# A nanobody against a Desulfovibrionaceae carrier domain-containing protein

The starting design was a 126-residue nanobody that set all three of its binding loops against a largely helical face of a carrier domain-containing protein from Desulfovibrionaceae. Every structure and binding outcome here came from computation, not experiment.

Target sequence: MDSLEIMDGVRGIVADIFECDPGTLSAETRLMTDLPCESIDLLEIGARLGQTFRVPVDDEAAFLRSLRYHVSCGGDPEAVIRREYPHLPPERVKALALSLADPDAAPQLCLGDIAAYIRAALPSA

Starting nanobody: EVQLVESGGGLVQPGGSLRLSCAASGFNFRYSIMYWVRQAPGKGLEWVATIALFGSLTYYVDSVKGRFTISRDNAKKSLYLQMNSLRAEDTAVYYCARYLSGRARRRLGLPGLGYRGQGTLVTVSS

The two are predicted to dock like this:
């Protein structure tokens, strides 16, 4: 399954749950700020992702649920994020580390992060 | 307006086959989880089969595994149930249903299985 198919499935799940046009969603769409996403919605998204892609979905990893906590525990933010979220590409890890230097930064989770988790969880062939 | 219209039911002999169809409109069919339920005379609703967005991920109640096949055509906004090796106990009204998210159910105040059609009767009798 290629990256376009993964993103199409992620967009479709999110669009169905939030009753919006999937064409308005992209890898940069932020779940917690661009959509009226609540904690119960994340649980439903996780269940739908597991069913749709046939992969185990770890909410902590897929939704970056402890991202701010891990960064706040000290050490090099980029190294911490890479360790806790190895599915994320290097450029995304760097962007997250820079954004979270601001203690008031908005929630960072985007659809691209979920797609990266699914890509890493899928069998390579 | 969401609409689900089942068809293809009828009278068939034991061991026979039928193909049920469901025409869908008024929602994003391509991105919806779809399923079939049935209601035998005097009984409650029984879940039969579920199909996910990609069409290859399917689930069946044990009593129909290997005999029934759920499928979908997203271009035609249609859901299907191929029923083979039919038995008398398969006699029921069959409904197609759209899975509603928890958010949608809270907004609409809908309990239970979510939205379903009017059904199509399947009678298996010699």
């Amino acid at each position: 399954m290629d990256s376009l198919e993964i993103m199409d499935g992620v967009r479709g799940i999110v669009a169905d749950i939030f009753e919006c046009d999937p064409g308005t969603l992209s890898a940069e769409t932020r779940l917690m700020t661009d959509l009226p996403c609540e904690s119960i919605d994340l649980l439903e998204i996780g269940a739908r992702l597991g069913q749709t892609f046939r992969v185990p979905v770890d909410d902590e990893a897929a939704f970056l649920r402890s991202l701010r906590y891990h960064v706040s525990c000290g050490g090099d933010p980029e190294a911490v994020i890479r360790r806790e979220y190895p599915h994320l590409p290097p450029e995304r890890v760097k962007a997250l580390a820079l954004s979270l230097a601001d203690p008031d930064a908005a929630p960072q989770l985007c659809l691209g992060d979920i797609a990266a988790y699914i890509r890493a969880a899928l069998p390579s062939a | 307006e969401v609409q689900l219209v089942e068809s293809g039911g009828g009278l068939v002999q034991p061991g026979g086959s039928l193909r049920l169809s469901c025409a869908a409109s008024g929602f994003n069919f391509r991105y919806s989880i779809m399923y079939w339920v049935r209601q035998a005379p005097g009984k409650g609703l029984e879940w039969v089969a579920t199909i996910a967005l990609f069409g290859s991920l399917t689930y069946y109640v044990d009593s129909v595994k290997g005999r029934f096949t759920i499928s979908r055509d997203n271009a035609k906004k249609s859901l299907y149930l191929q029923m083979n090796s039919l038995r008398a106990e398969d006699t029921a009204v069959y409904y197609c249903a759209r899975y509603l998210s928890g958010r949608a159910r809270r907004r609409l105040g809908l309990p239970g299985l979510g939205y379903r059609g009017q059904g199509t009767l399947v009678t298996v009798s010699s």

Residues are numbered sequentially along each chain, without an antibody numbering scheme. In the binder's first loop, CDR1, Arg30 and Tyr31 engaged target Asp8. In CDR2, Phe54 and Leu57 lay against the target stretch from Gln51 to Arg54. CDR3 faced an acidic patch, where its arginines formed salt bridges with target Asp16, Glu19 and Asp41.

## The central helices and the acidic patch

The first candidate carried L53S, replacing a CDR2 leucine that grazed target Ile13, Arg48 and Thr52. Versus the running best, then the starting design, it was predicted to bind worse. It could not be placed reliably on the target, so serine's contacts were unknown. A small polar side chain may have covered this partly nonpolar spot less well.

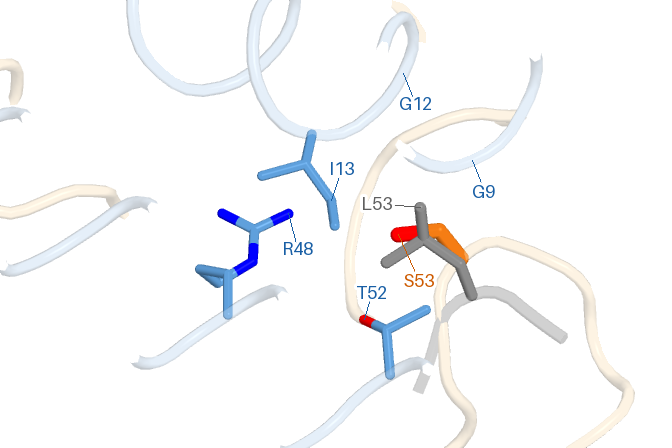
L53S near target Gly9, Gly12, Ile13, Arg48 and Thr52, with the old side chain gray, the new one orange and target residues blue. Here and below, any dashes link polar atoms that lie close in one sampled model; only those that persist from model to model count as bonds in the text.

In CDR3, Y99L removed a tyrosine that hydrogen-bonded to target Glu44. The prediction classed this mutant as affinity-enhancing, and it became the running best. Leucine only brushed target Asp16 and Arg48, and binder Arg106 lost its salt bridge to target Asp41, so the contacts did not explain the gain.

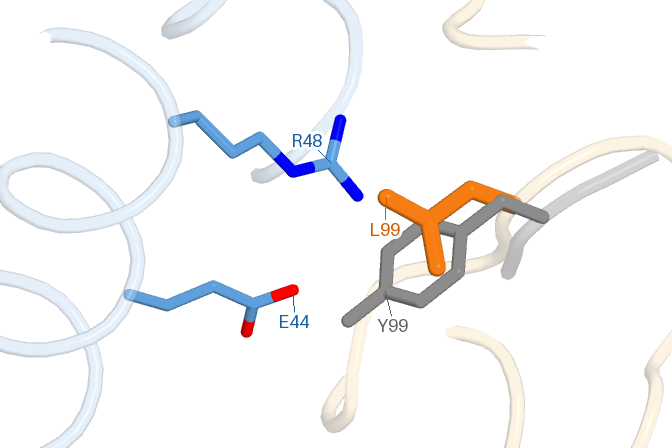
Y99L beside target Glu44 and Arg48.

A104K lengthened a CDR3 alanine that lay just within reach of target Glu19. When it was introduced into the running best, predicted binding declined sharply, and no dependable pose emerged. Lysine near glutamate can form a salt bridge, but only if the geometry allows, and this part of the loop may have needed a small residue.

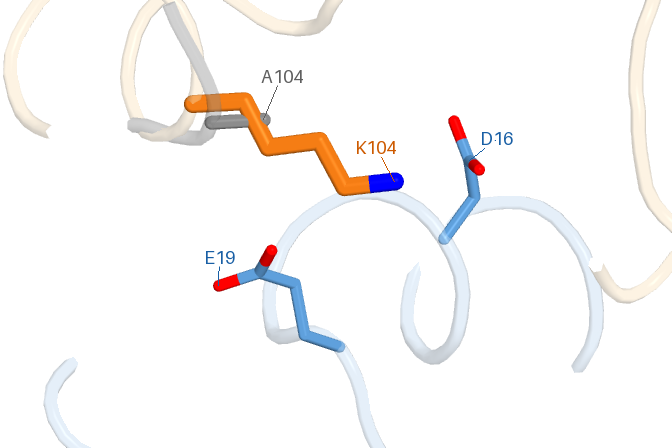
A104K beside target Asp16 and Glu19.

R103G removed a CDR3 side chain that rested on target Ile17 and Phe18, hydrogen-bonded to the Pro36 backbone and paired with Asp41. As I read the prediction, this was a large loss for binding. The model found no convincing placement, probably because glycine gave up those side-chain contacts and made the loop more flexible.

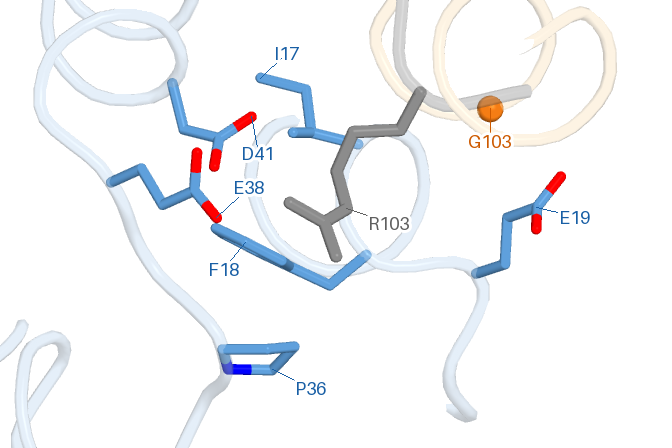
R103G among target Ile17, Phe18, Pro36 and Asp41.

The next candidate combined T50R, L53M and L99R. Binder Thr50 had no consistent target contact, Leu53 skimmed target Gly9, Ile13 and Thr52, and Leu99 lightly met target Asp16 and Arg48. The computed consequence for complex formation was a loss. With three mutations and no trustworthy pose, the cause could not be assigned.

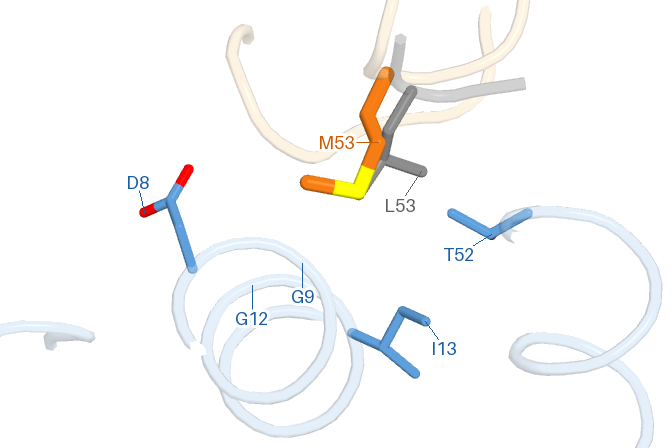
L53M near target Gly9, Gly12, Ile13 and Thr52.

L100K put a charge on a CDR3 position in marginal contact with target Glu44 and Arg48. It left the binder's modelled hold far looser than that of the running best, with no settled pose. Lysine may have been repelled by target Arg48, or the leucine may have helped to shape its own loop.

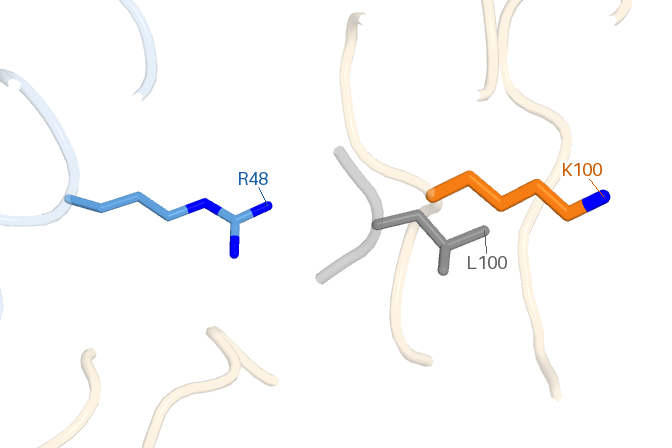
L100K beside target Arg48.

## CDR1 and the flanks of the site

Y31R replaced the CDR1 tyrosine that hydrogen-bonded to target Asp8 and lay against Asp8, Gly12 and Pro22. Versus the running best, this candidate was predicted to bind far worse, and its placement was uncertain. A glycine in a helix leaves a shallow surface that a flat ring can cover. Arginine could in principle pair with the aspartate, but it probably could not reproduce that fit.

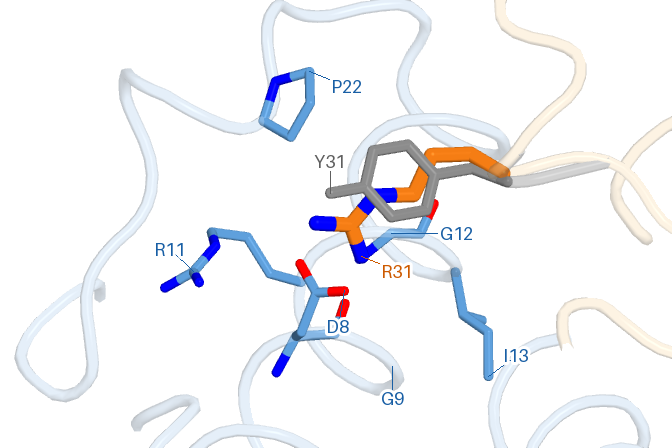
Y31R, laid onto the earlier design's pose, near target Asp8, Gly12 and Pro22.

F54P, Y59F and R103Y came together. Binder Phe54 had packed against target Met1, Gly9, Thr52 and Phe53, binder Tyr59 had grazed target Gln51, and binder Arg103 had held target Ile17, Phe18, Pro36 and Asp41. The mutant was classed as roughly neutral for predicted affinity and was not kept.

The pose shifted. The new tyrosine lay against target Phe18, Glu19 and Pro36, the proline just reached Thr52, and the new phenylalanine made no steady contact. Binder Arg106 gained salt bridges to target Glu38 and Asp41, while CDR1 lost its bonds to target Asp8. Gains and losses apparently cancelled, showing how a similar outcome can conceal a rearranged interface.

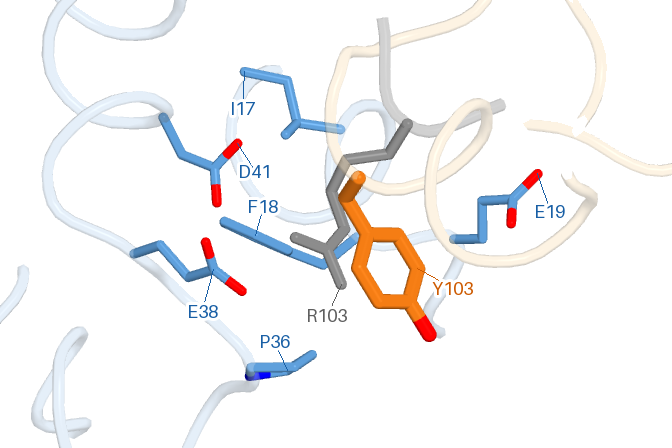
R103Y among target Phe18, Glu19, Pro36, Glu38 and Asp41.

## CDR2 and the helix end at target Thr52

L57T exchanged a CDR2 leucine that leaned on target Gln51, Thr52 and Arg54. When it was introduced into the running best, predicted binding improved greatly, and it was carried forward with Y99L.

Threonine packed against target Thr52 and hydrogen-bonded to its backbone. Its neighbours engaged too: binder Ala52 settled on target Thr52, binder Thr58 made a backbone hydrogen bond to target Arg54, and binder Tyr59 bonded to the target Gln51 backbone. The last turn of a helix has carbonyl groups without helical partners, and the shorter, hydroxyl-bearing side chain probably let CDR2 come close enough to use them.

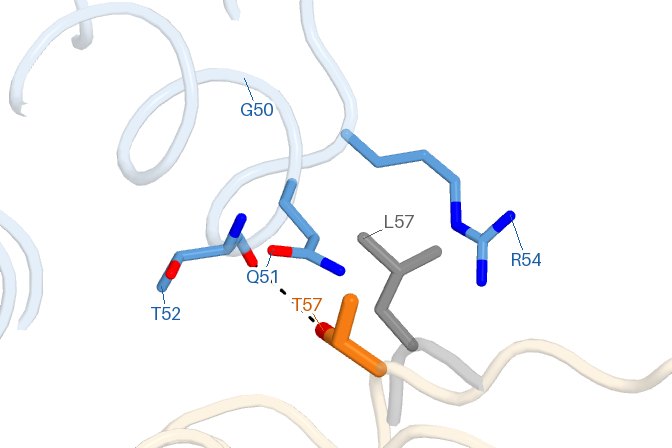
L57T beside target Gly50, Gln51, Thr52 and Arg54.

Another candidate joined Y59M, L99N and A104V. Besides making its hydrogen bond, binder Tyr59 now lay against target Gln51 and Arg54, while binder Leu99 rested on target Arg48 and binder Ala104 brushed target Glu19. I read the computed result as a large loss for binding. No reliable pose was found. Methionine could not have supplied tyrosine's hydroxyl bond, but any of the three mutations could have contributed.

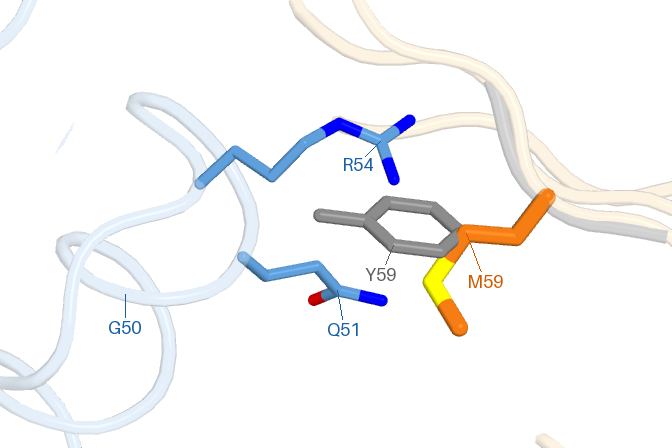
Y59M, overlaid on the earlier design's pose, with target Gly50, Gln51 and Arg54.

Y31N, T57M and L99E altered all three loops, replacing the ring over target Asp8, Gly12 and Pro22, the hydroxyl bonded to target Thr52, and the leucine on target Arg48. The predicted consequence for complex formation was a heavy loss, with no credible placement. Several contacts may have been disrupted at once, and the chance of a glutamate pairing with target Arg48 did not rescue the combination.

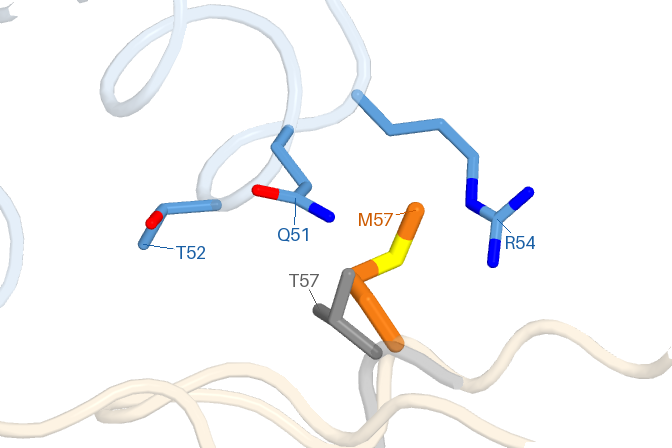
T57M, overlaid on the earlier design's pose, with target Gln51, Thr52 and Arg54.

A52L enlarged the binder alanine that sat against target Thr52. It left the predicted hold on the target much looser. Leucine met target Gln51 instead, and binder Thr57, Thr58 and Tyr59 all lost their hydrogen bonds to the helix end, although binder Arg106 regained its salt bridge to target Asp41. The extra bulk probably propped CDR2 away from the target.

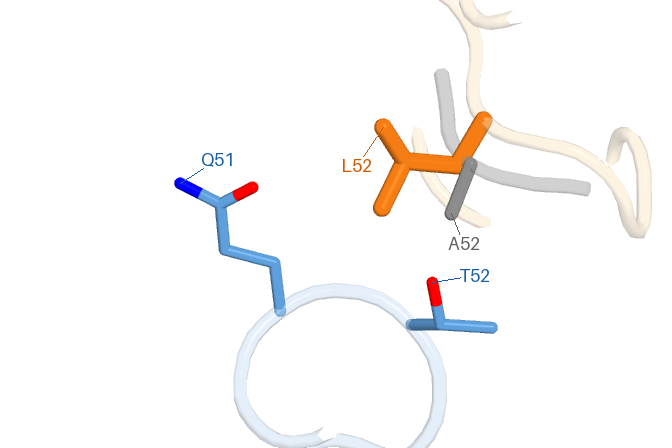
A52L beside target Gln51 and Thr52.

## Where CDR3 and CDR2 meet the helix faces

G102K added a long side chain to a CDR3 glycine whose backbone hydrogen-bonded to target Glu44. Versus the running best, the candidate was expected to bind far worse. Lysine kept that bond, packed against target Ile17 and Phe18 and formed a salt bridge with Asp41, but the binder adopted a different pose. These had been the partners of binder Arg103, so lysine may have competed for a site that was already filled.

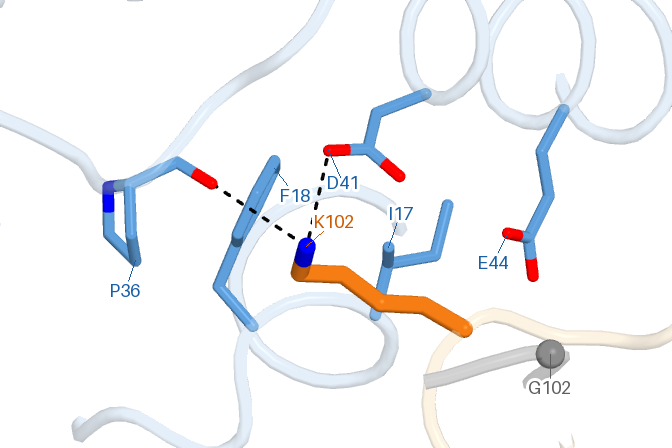
G102K among target Ile17, Phe18, Pro36, Asp41 and Glu44.

A52L was then combined with T57G and P111G. Binder Ala52 and Thr57 both engaged target Thr52, whereas binder Pro111 had no lasting target contact. The prediction classed the mutant as strongly affinity-reducing. Binder Leu52 and Gly57 only skimmed target Gln51 and Arg54, respectively, and Gly111 stayed out of contact. Binder Thr58 lost its backbone bond, and binder Phe54 came off target Met1 and Phe53. Since A52L alone had done similar damage, the effect of the glycines was unclear.

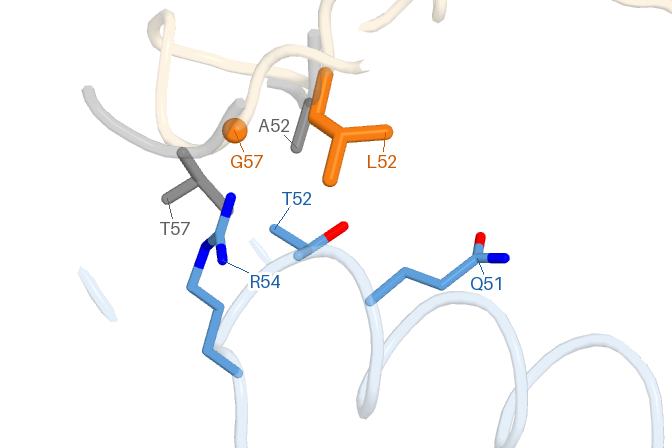
T57G and A52L near target Gln51, Thr52 and Arg54.

L53I, A104R and G114D replaced, in turn, a leucine resting on target Gly12, an alanine grazing target Glu19 and a glycine with no steady target partner. When they were introduced into the running best, modelled binding declined steeply, and no pose could be trusted. A104R resembled the unfavorable A104K, which made it a plausible but unproven cause.

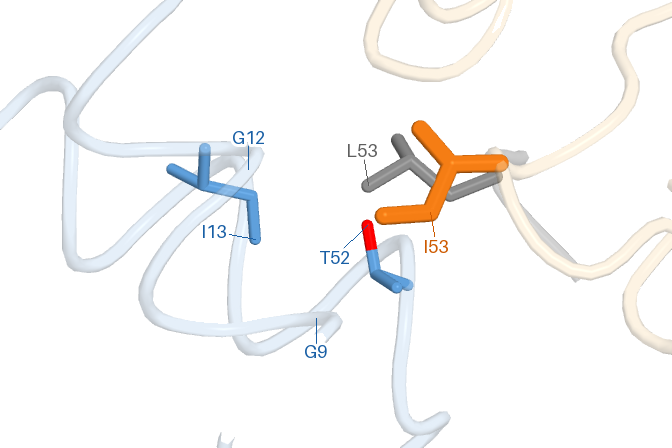
L53I, laid onto the earlier design's pose, near target Gly9, Gly12, Ile13 and Thr52.

R30K, T58A and G102A changed one residue in each loop. Binder Arg30 formed a salt bridge with target Asp8, while binder Thr58 and Gly102 made backbone hydrogen bonds to target Arg54 and Glu44, respectively. The way I read the prediction, this was a gain for binding, and all three mutations joined the running best.

Each of those interactions survived, as a conserved charge or a backbone bond often can. Binder Leu53, Phe54 and Thr57 gained packing against target Ile13, Gly9 and Arg54, respectively, while binder Arg103 lost its packing against target Ile17 and Asp41. CDR2 may have seated more snugly, but no single mutation could be credited.

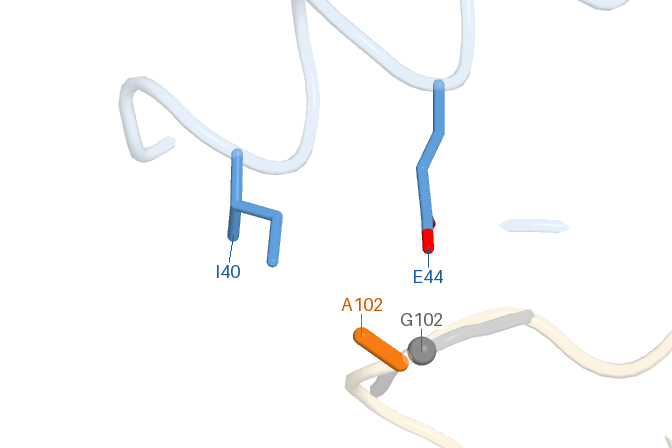
G102A beside target Ile40 and Glu44.

L53Q placed a polar amide where the binder's leucine now lay against target Ile13. It left the computed hold far looser than that of the running best. Glutamine still met target Ile13 and added a hydrogen bond to the Gly9 backbone, but binder Phe54 lost its packing with target Thr52, as did binder Leu99 with target Arg48. The new bond probably did not repay those losses and the cost of stripping water from the amide. As with serine, polarity seemed unwelcome here.

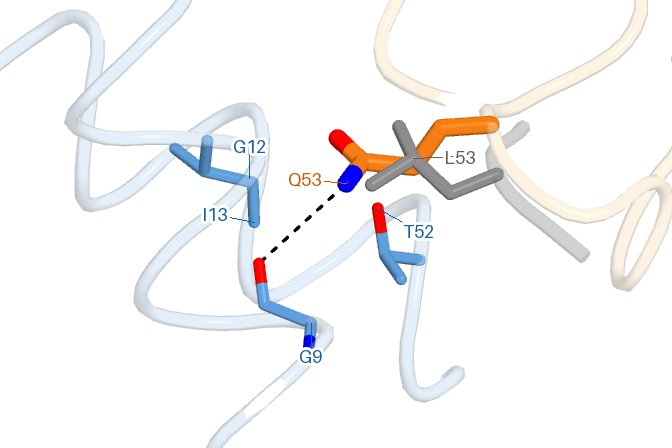
L53Q near target Gly9, Gly12, Ile13 and Thr52.

A52L, L53G and T57I all fell within CDR2, where the alanine rested on target Thr52, the leucine covered Ile13, and the threonine bonded to the Thr52 backbone and leaned on Arg54. The predicted consequence for complex formation was a large loss. The new leucine met target Gln51, glycine made no steady contact, and isoleucine kept only the packing against target Arg54. Binder Tyr59 let go of target Gln51, and binder Leu99 of target Arg48. This fitted the earlier A52L result, though the missing hydroxyl and lost nonpolar cover may also have mattered.

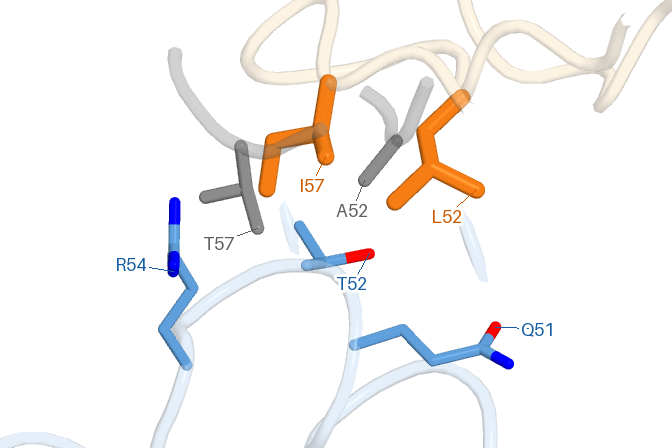
T57I and A52L near target Gln51, Thr52 and Arg54.

## The whole interface

The best design overall carried R30K, L57T, T58A, Y99L and G102A. It was predicted to bind far better than the start, and its interface was modelled with confidence.

Final nanobody: EVQLVESGGGLVQPGGSLRLSCAASGFNFKYSIMYWVRQAPGKGLEWVATIALFGSTAYYVDSVKGRFTISRDNAKKSLYLQMNSLRAEDTAVYYCARLLSARARRRLGLPGLGYRGQGTLVTVSS

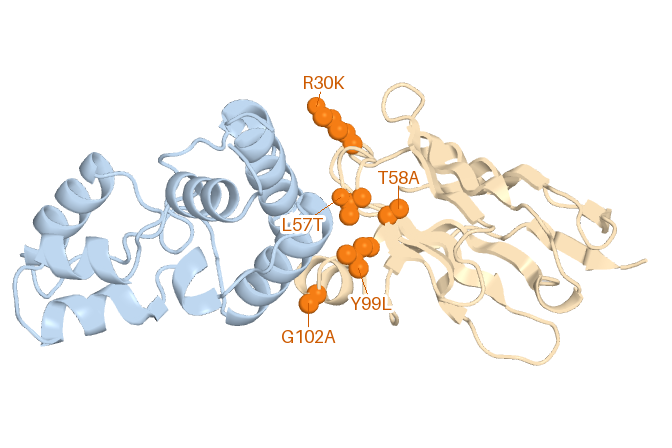
The whole final complex, with the target pale blue, the binder pale orange and side chains that differ from the start as orange spheres.

The predictions favored a close fit between CDR2 and the target's helix end around Gln51, Thr52 and Arg54. On the binder, that meant a small alanine at 52, a hydrogen-bonding threonine at 57, a backbone bond at 58 and a tyrosine at 59. Across the helix faces they favored aromatic or nonpolar cover: binder Tyr31 over target Gly12 and Pro22, binder Leu53 on target Ile13, and binder Leu99 and Leu100 by target Arg48.

The preferred design answered the target's acids with positive residues at binder positions 30, 98, 103 and 107, paired with target Asp8, Asp16, Asp41 and Glu19, respectively. Position 103 appeared to need a large side chain able to reach target Phe18, although tyrosine was tried there only alongside other mutations.

More positive charge was not generally favored, since lysine at binder position 100, 102 or 104, or arginine at 31, sharply weakened predicted binding. The predictions favored keeping positions 102 and 104 small, avoiding bulk at 52, and keeping polar side chains away from 53, even when they offered a new hydrogen bond.